# Interface substitutions in a minibinder against GMP synthase

The target is the ATP-PPase domain of GMP synthase [glutamine-hydrolyzing] subunit B from *Halobacterium salinarum*.

Target sequence: VDVDSFVEDARAEISEALGDETAIIALSGGVDSSTAAALAYEAVGDQLVPVYVDTGLMRKGETDEIREVFDYMDSLRVVDASDRFFDELAGVTDPEEKRHAIGEQFIREFETVAEEVDATQLVQGTIYPDRIESEGTIKSHHNVGGLPERVGFEGIVEPMRDLYKDEVREVARHLGLEEIISER

Starting minibinder: MYELLRTLKLARKARRNGDEELLEELKDIAFDQYSEFMRNQFGIEIENADIQNKALDRLIESR

Predicted complex (target, then binder):
Amino acid sequence: VDVDSFVEDARAEISEALGDETAIIALSGGVDSSTAAALAYEAVGDQLVPVYVDTGLMRKGETDEIREVFDYMDSLRVVDASDRFFDELAGVTDPEEKRHAIGEQFIREFETVAEEVDATQLVQGTIYPDRIESEGTIKSHHNVGGLPERVGFEGIVEPMRDLYKDEVREVARHLGLEEIISER
Amino acid sequence: MYELLRTLKLARKARRNGDEELLEELKDIAFDQYSEFMRNQFGIEIENADIQNKALDRLIESR
Repeated sequence: VDVDSFVEDARAEISEALGDETAIIALSGGVDSSTAAALAYEAVGDQLVPVYVDTGLMRKGETDEIREVFDYMDSLRVVDASDRFFDELAGVTDPEEKRHAIGEQFIREFETVAEEVDATQLVQGTIYPDRIESEGTIKSHHNVGGLPERVGFEGIVEPMRDLYKDEVREVARHLGLEEIISER
Repeated sequence: MYELLRTLKLARKARRNGDEELLEELKDIAFDQYSEFMRNQFGIEIENADIQNKALDRLIESR
């Protein structure tokens, strides 16, 4: 796929899908979420609120890298949640329970920001392999199509849903995100 | 992750309305969505269903 054409088409798709609504995206520190955030911000500016939750468990220096890379986004929210994560992990000895405490607290932090900014749309860095895996596990339409759409987020935008990982990396390079790209 | 957030909000509403049948259906849906979230966000595979169900119960009851 021609990267220039993809980026132009993605910006148009994102702008049309979001209209004037506020959108939120969780930055995981990986190339997928970072690339999706950059695409959406180019399309709608501060209508996108990128959220990075610093759990205190990140790679050394990762939070500073996120701040530097995305400093140009006025809407960026960096949530310093390390004390809250450590409080939830205090006294937890089972590794599986630790993993769930991490996931639970992340969801709480993200939901808090989404409420603060009144976000009605979600942007995700979903890529094609993710869709194949998800669709392969869904067996019943009543479970997928029966959920009311008006509760919580009203819609989702997945601008890279047809891309493979190598293509996402090409888009990321095009957008100047080389420091986020992981070949490791 | 957006599917999980939607399902959690619906489950909270079902709980508040006393709709136990819908709540259980939504918890089953959220179970798979939570596993996908943990894998995508943290690279973590979840293997203990009892612990995962308790985590979902806490998330639903927290709001």

All structures and binding changes described here are computed predictions, not measurements.

## Contacts along the binder's helices

The first trial, R6->Y + L26->F, is predicted to leave binding about the same. In helix 1, R6 only grazes target F153, whereas tyrosine rests against target R150 and V151. In helix 2, either residue at position 26 meets target L147. Binder L5 and L10 lose packing against target F110 and V151, respectively, which may offset the gains. The starting design remains the template, the best design so far, on which each trial builds.

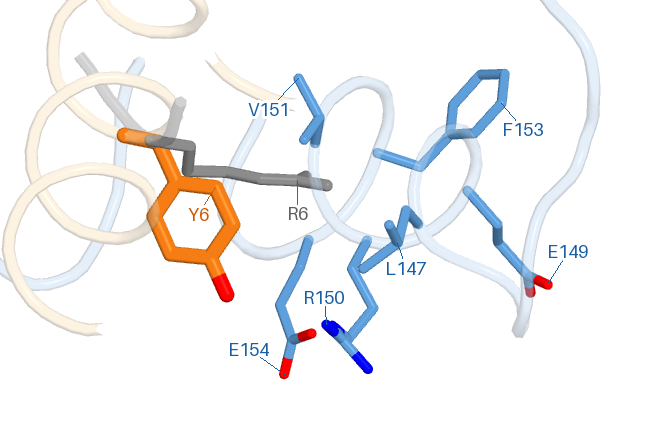
R6->Y near target R150, V151 and F153, with the old side chain gray, the new one orange and target residues blue. In every panel, a dashed line is a polar contact in that particular model; the description keeps to bonds found in a majority of the models.

Y34->Q, in helix 2, is predicted to diminish binding and is not retained. Tyrosine hydrogen-bonds to target H100 and packs against both H100 and I107, while glutamine scarcely reaches H100. An amide can also form hydrogen bonds, so the loss probably reflects the reach and broad surface of the ring.

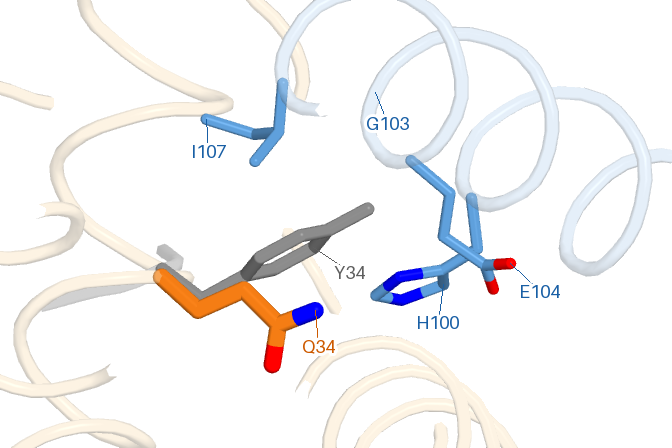
Y34->Q beside target H100, G103, E104 and I107.

L5->Y + A55->Q is also predicted to diminish binding. In the template, L5 of helix 1 lies against target F110 and E111, and A55 of helix 3 against target H100 and E104. Larger side chains might crowd either site, but the variant cannot be placed reliably on the target, leaving the cause unresolved.

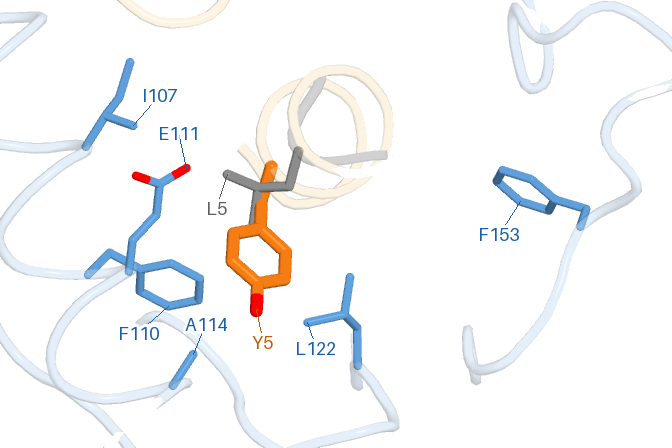
L5->Y among target I107, F110, E111 and F153.

## The loop before helix 3

The pair I46->F + E47->D is predicted to boost binding and enters the template. In this loop, isoleucine touches only target H100, whereas phenylalanine spreads across target E96, R99 and H100. Position 47 keeps its backbone hydrogen bond to target E96, although aspartate brings a negative charge close to that glutamate. The wider aromatic contact seems the likelier benefit, but the substitutions are not tested separately.

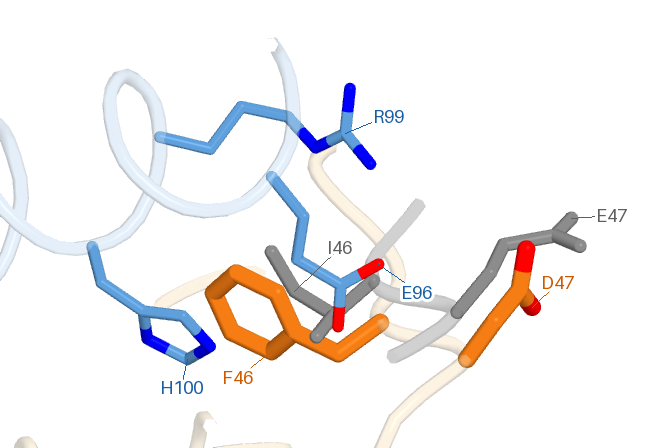
I46->F + E47->D beside target E96, R99 and H100.

## Helix 1 and the edges of the interface

L10->K + K13->R is predicted to boost binding greatly, and both substitutions are carried forward. K10 packs against target V151, which L10 only brushes in the template, and R13 reaches target L147 where K13 has no lasting partner. Binder R6 also gains a hydrogen bond to the backbone of target F153, while binder K9 and L22 meet target V151 and G145. Long basic side chains may suit this target loop because their hydrocarbon stems can pack while their charged tips stay solvated.

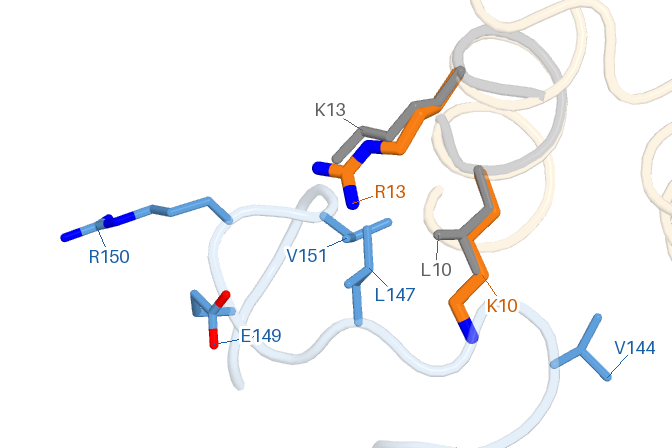
L10->K + K13->R near target L147, E149 and V151, with the old binder laid onto the new pose.

R13->S + R63->H is predicted to diminish binding sharply. Neither replacement holds a steady contact. Position 13 gives up target L147, and the C-terminal position 63 loses salt bridges to target E111 and E115, along with hydrogen bonds to target T112 and the R108 backbone. Histidine, shorter and mostly neutral, seems poorly matched to this acidic patch, though either substitution could account for the decline.

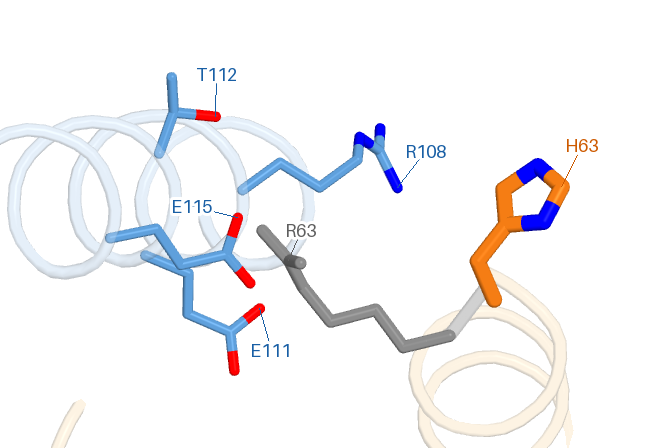
R63->H near target R108, E111, T112 and E115.

With E36->F + S62->E, predicted binding is essentially unchanged, and the template stands. E36 in helix 2 has no stable partner, whereas phenylalanine lies against target D130, E133, S134 and I138. In helix 3, glutamate turns serine's faint contact with target R108 into a salt bridge but also approaches target E104. Repulsion there may cancel some of the gain; added contacts alone do not ensure improvement.

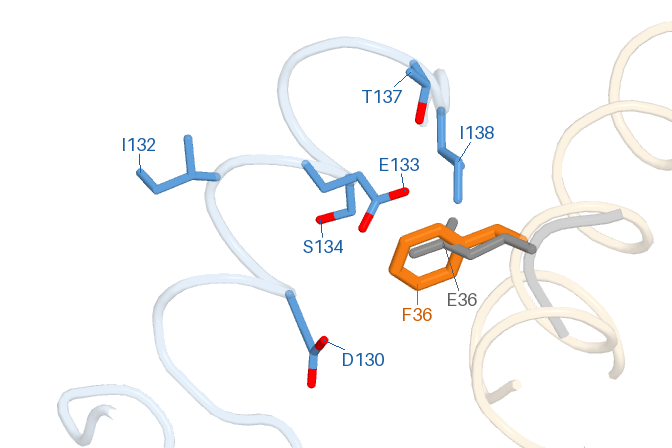
E36->F beside target D130, E133, S134 and I138.

The single reversion K10->L is predicted to diminish binding greatly, so lysine stays. Leucine packs against target L147 and P148 instead of V151. Binder Y2 and L5 lose their packing with target F153, and binder R6 loses its hydrogen bond to that residue's backbone. This trial isolates position 10 and suggests that lysine helps seat the whole of helix 1.

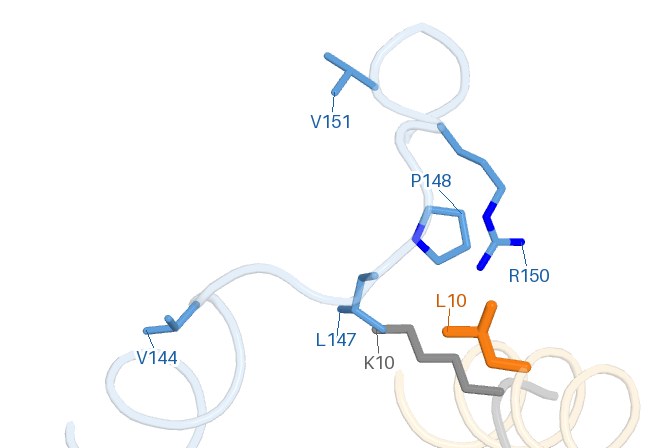
K10->L near target L147, P148 and V151.

K10->M + Q52->N is likewise predicted to diminish binding steeply. The template's K10 contacts target V151, and its Q52, in helix 3, contacts target H100. No dependable pose shows what replaces them. Because methionine is long but uncharged, the result fits a role for lysine's charge, although shortening position 52 may also matter.

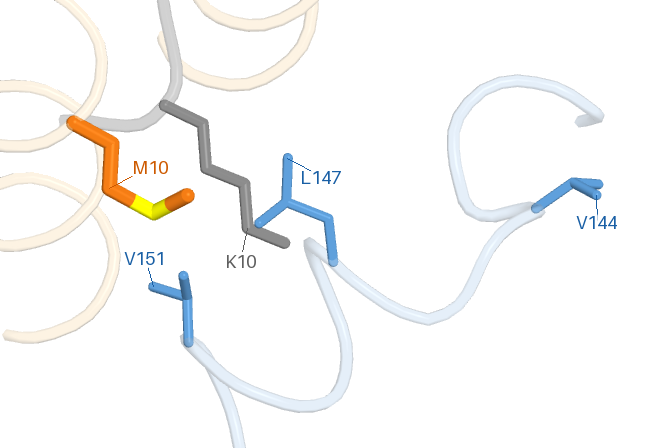
K10->M with target V144, L147 and V151.

## Along the target helix from E96 to E115

L4->F + S62->W is predicted to diminish binding. The rings, in helices 1 and 3, turn marginal contacts with target I107 and R108, respectively, into packing. However, binder Y34 loses target I107, and binder L22 and L26 lose target G145 and V144. The added bulk may win local contact at the expense of helix 2.

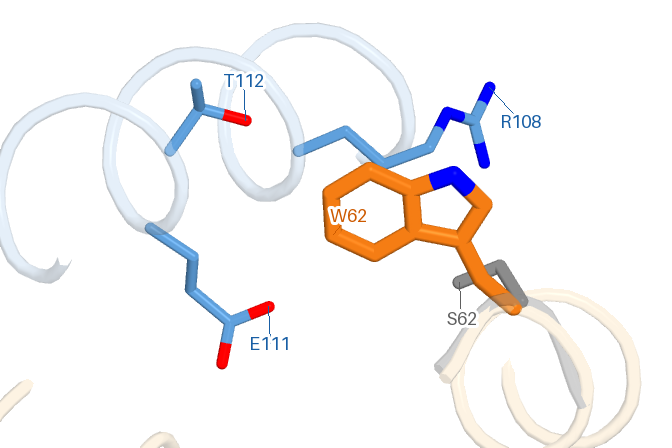
S62->W near target R108, E111 and T112.

Together, F42->I + R63->N are predicted to diminish binding severely. They replace a helix 2 ring that rests on target I102 and F106 and remove the charge that pairs with target E111 and E115. Both losses are plausible causes, but the modelled pose is too uncertain to distinguish them.

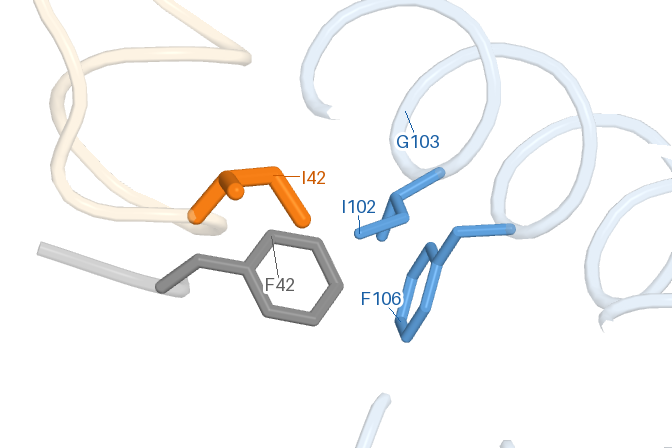
F42->I beside target I102, G103 and F106.

L22->M + L59->N is predicted to diminish binding by a wide margin. In the template, L22 of helix 2 touches target G145, and L59 of helix 3 covers target E104 and I107. A polar asparagine would probably suit I107 poorly, although this remains conjecture without a trustworthy pose or separate tests.

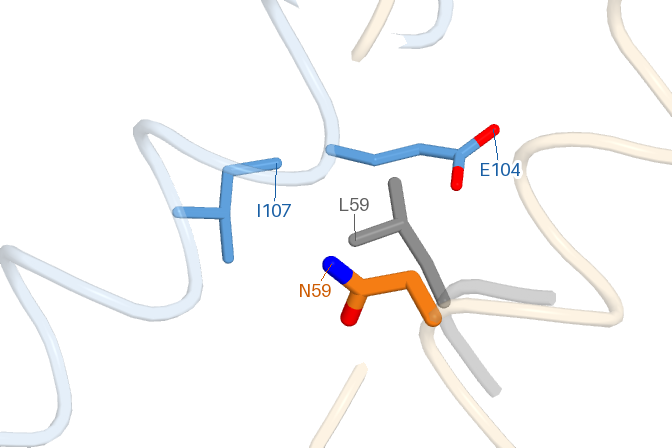
L59->N beside target E104 and I107.

F46->K + S62->Q is predicted to diminish binding strongly, again leaving the template intact. Lysine keeps none of the ring's packing against target E96, R99 and H100. Glutamine gains a hydrogen bond to target R108, but helix 1 loses contacts with target V151 and F153. The result is consistent with a preference for a ring at position 46, without isolating it.

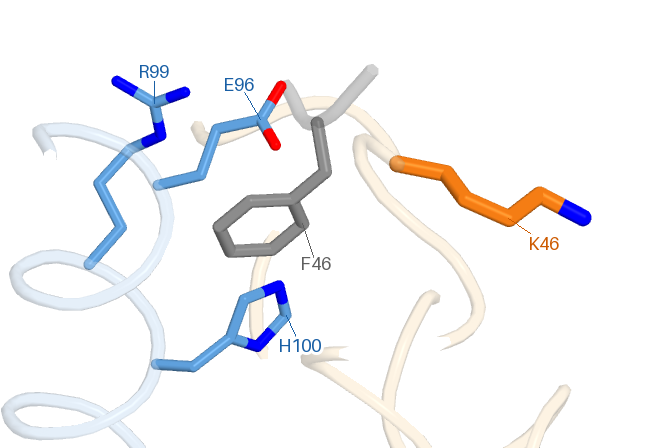
F46->K near target E96, R99 and H100.

## The target's V151 loop, E96 patch and F106 surface

K9->Y + R13->K, in helix 1, is predicted to diminish binding and is set aside. Tyrosine keeps target V151 but loses G152, while lysine at position 13 exchanges packing against target L147 for a glancing contact with P148. Binder R6 gains a salt bridge to target E149 but loses its hydrogen bond to the target F153 backbone, suggesting a less favorable seating of the helix.

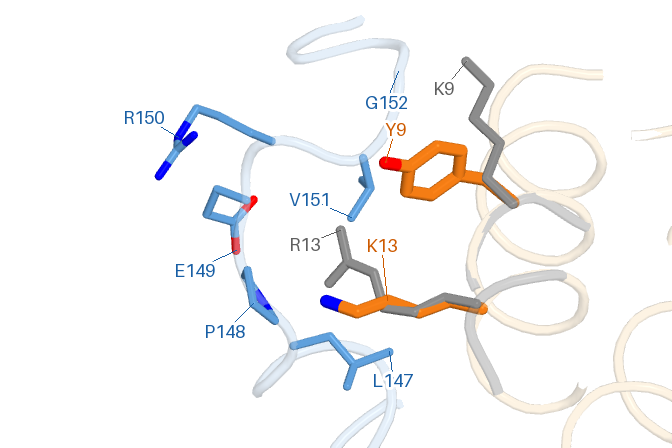
K9->Y + R13->K near target L147, P148, V151 and G152.

I51->L, in helix 3, is predicted to boost binding and joins the template. Leucine retains isoleucine's packing against target E96 and E97 but drops H100, and binder K10 gains contact with target L147. These contacts do not readily explain the gain. Leucine's greater preference for helices is one possible reason.

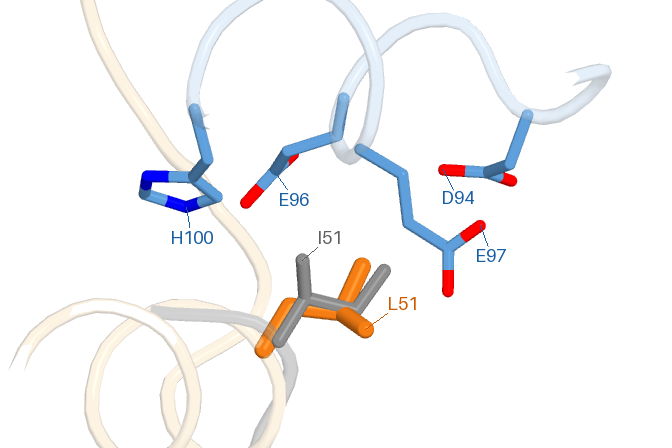
I51->L among target D94, E96, E97 and H100.

K9->A + Q41->F is predicted to boost binding and is adopted. Alanine still touches target V151, so that contact needs no long side chain. In helix 2, Q41 meets only target F106, whereas phenylalanine also reaches target A26, L27 and S28. Binder M1 gains target A26 and F106 as well. A larger hydrophobic cluster is a reasonable explanation, though alanine's share is unknown.

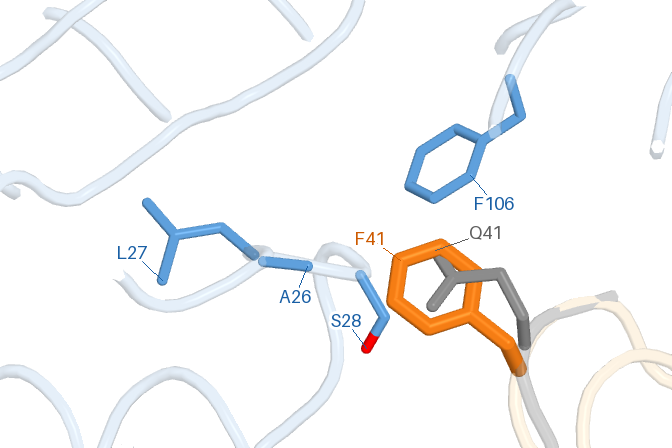
Q41->F beside target A26, L27, S28 and F106.

## The interface as a whole

The best design carries K9->A + L10->K + K13->R + Q41->F + I46->F + E47->D + I51->L, a combination predicted to boost binding greatly over the start.

Final sequence: MYELLRTLAKARRARRNGDEELLEELKDIAFDQYSEFMRNFFGIEFDNADLQNKALDRLIESR

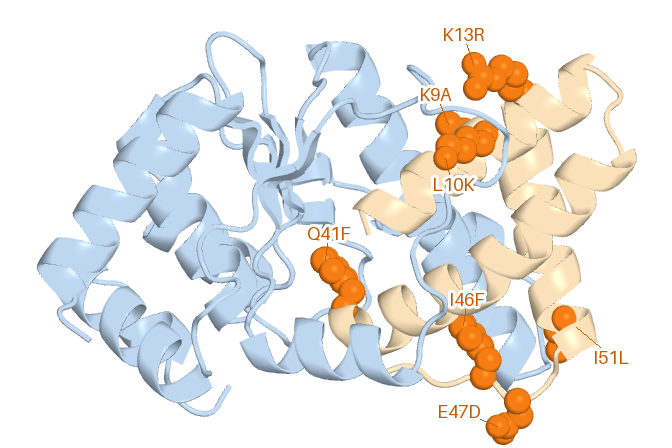
The final complex, with the target pale blue, the binder pale orange and side chains that differ from the start as orange spheres.

The predictions favor aromatic and aliphatic packing along the target helix. Binder Y34 spans target H100 and I107, F41 and F42 flank target F106, F46 covers target E96, R99 and H100, and L59 meets target I107. Leucine is preferred to isoleucine at position 51.

At the margins, the predictions favor long basic side chains: binder K10 against target V151, R13 in a salt bridge with target E149 in the final model, and R63 beside target E111 and E115. Single substitutions support K10, Y34 and L51, while the other preferences rest on paired substitutions and modelled contacts.

The same evidence argues against an uncharged residue at position 10, shorter side chains at 13 and 63, and removal of the rings at 34, 42 and 46. Extra bulk at 4, 5, 36, 55 or 62 brings no predicted benefit in the pairs tried. New contacts appear most useful when they preserve existing ones, notably the hydrogen bond from binder R6 to the backbone of target F153.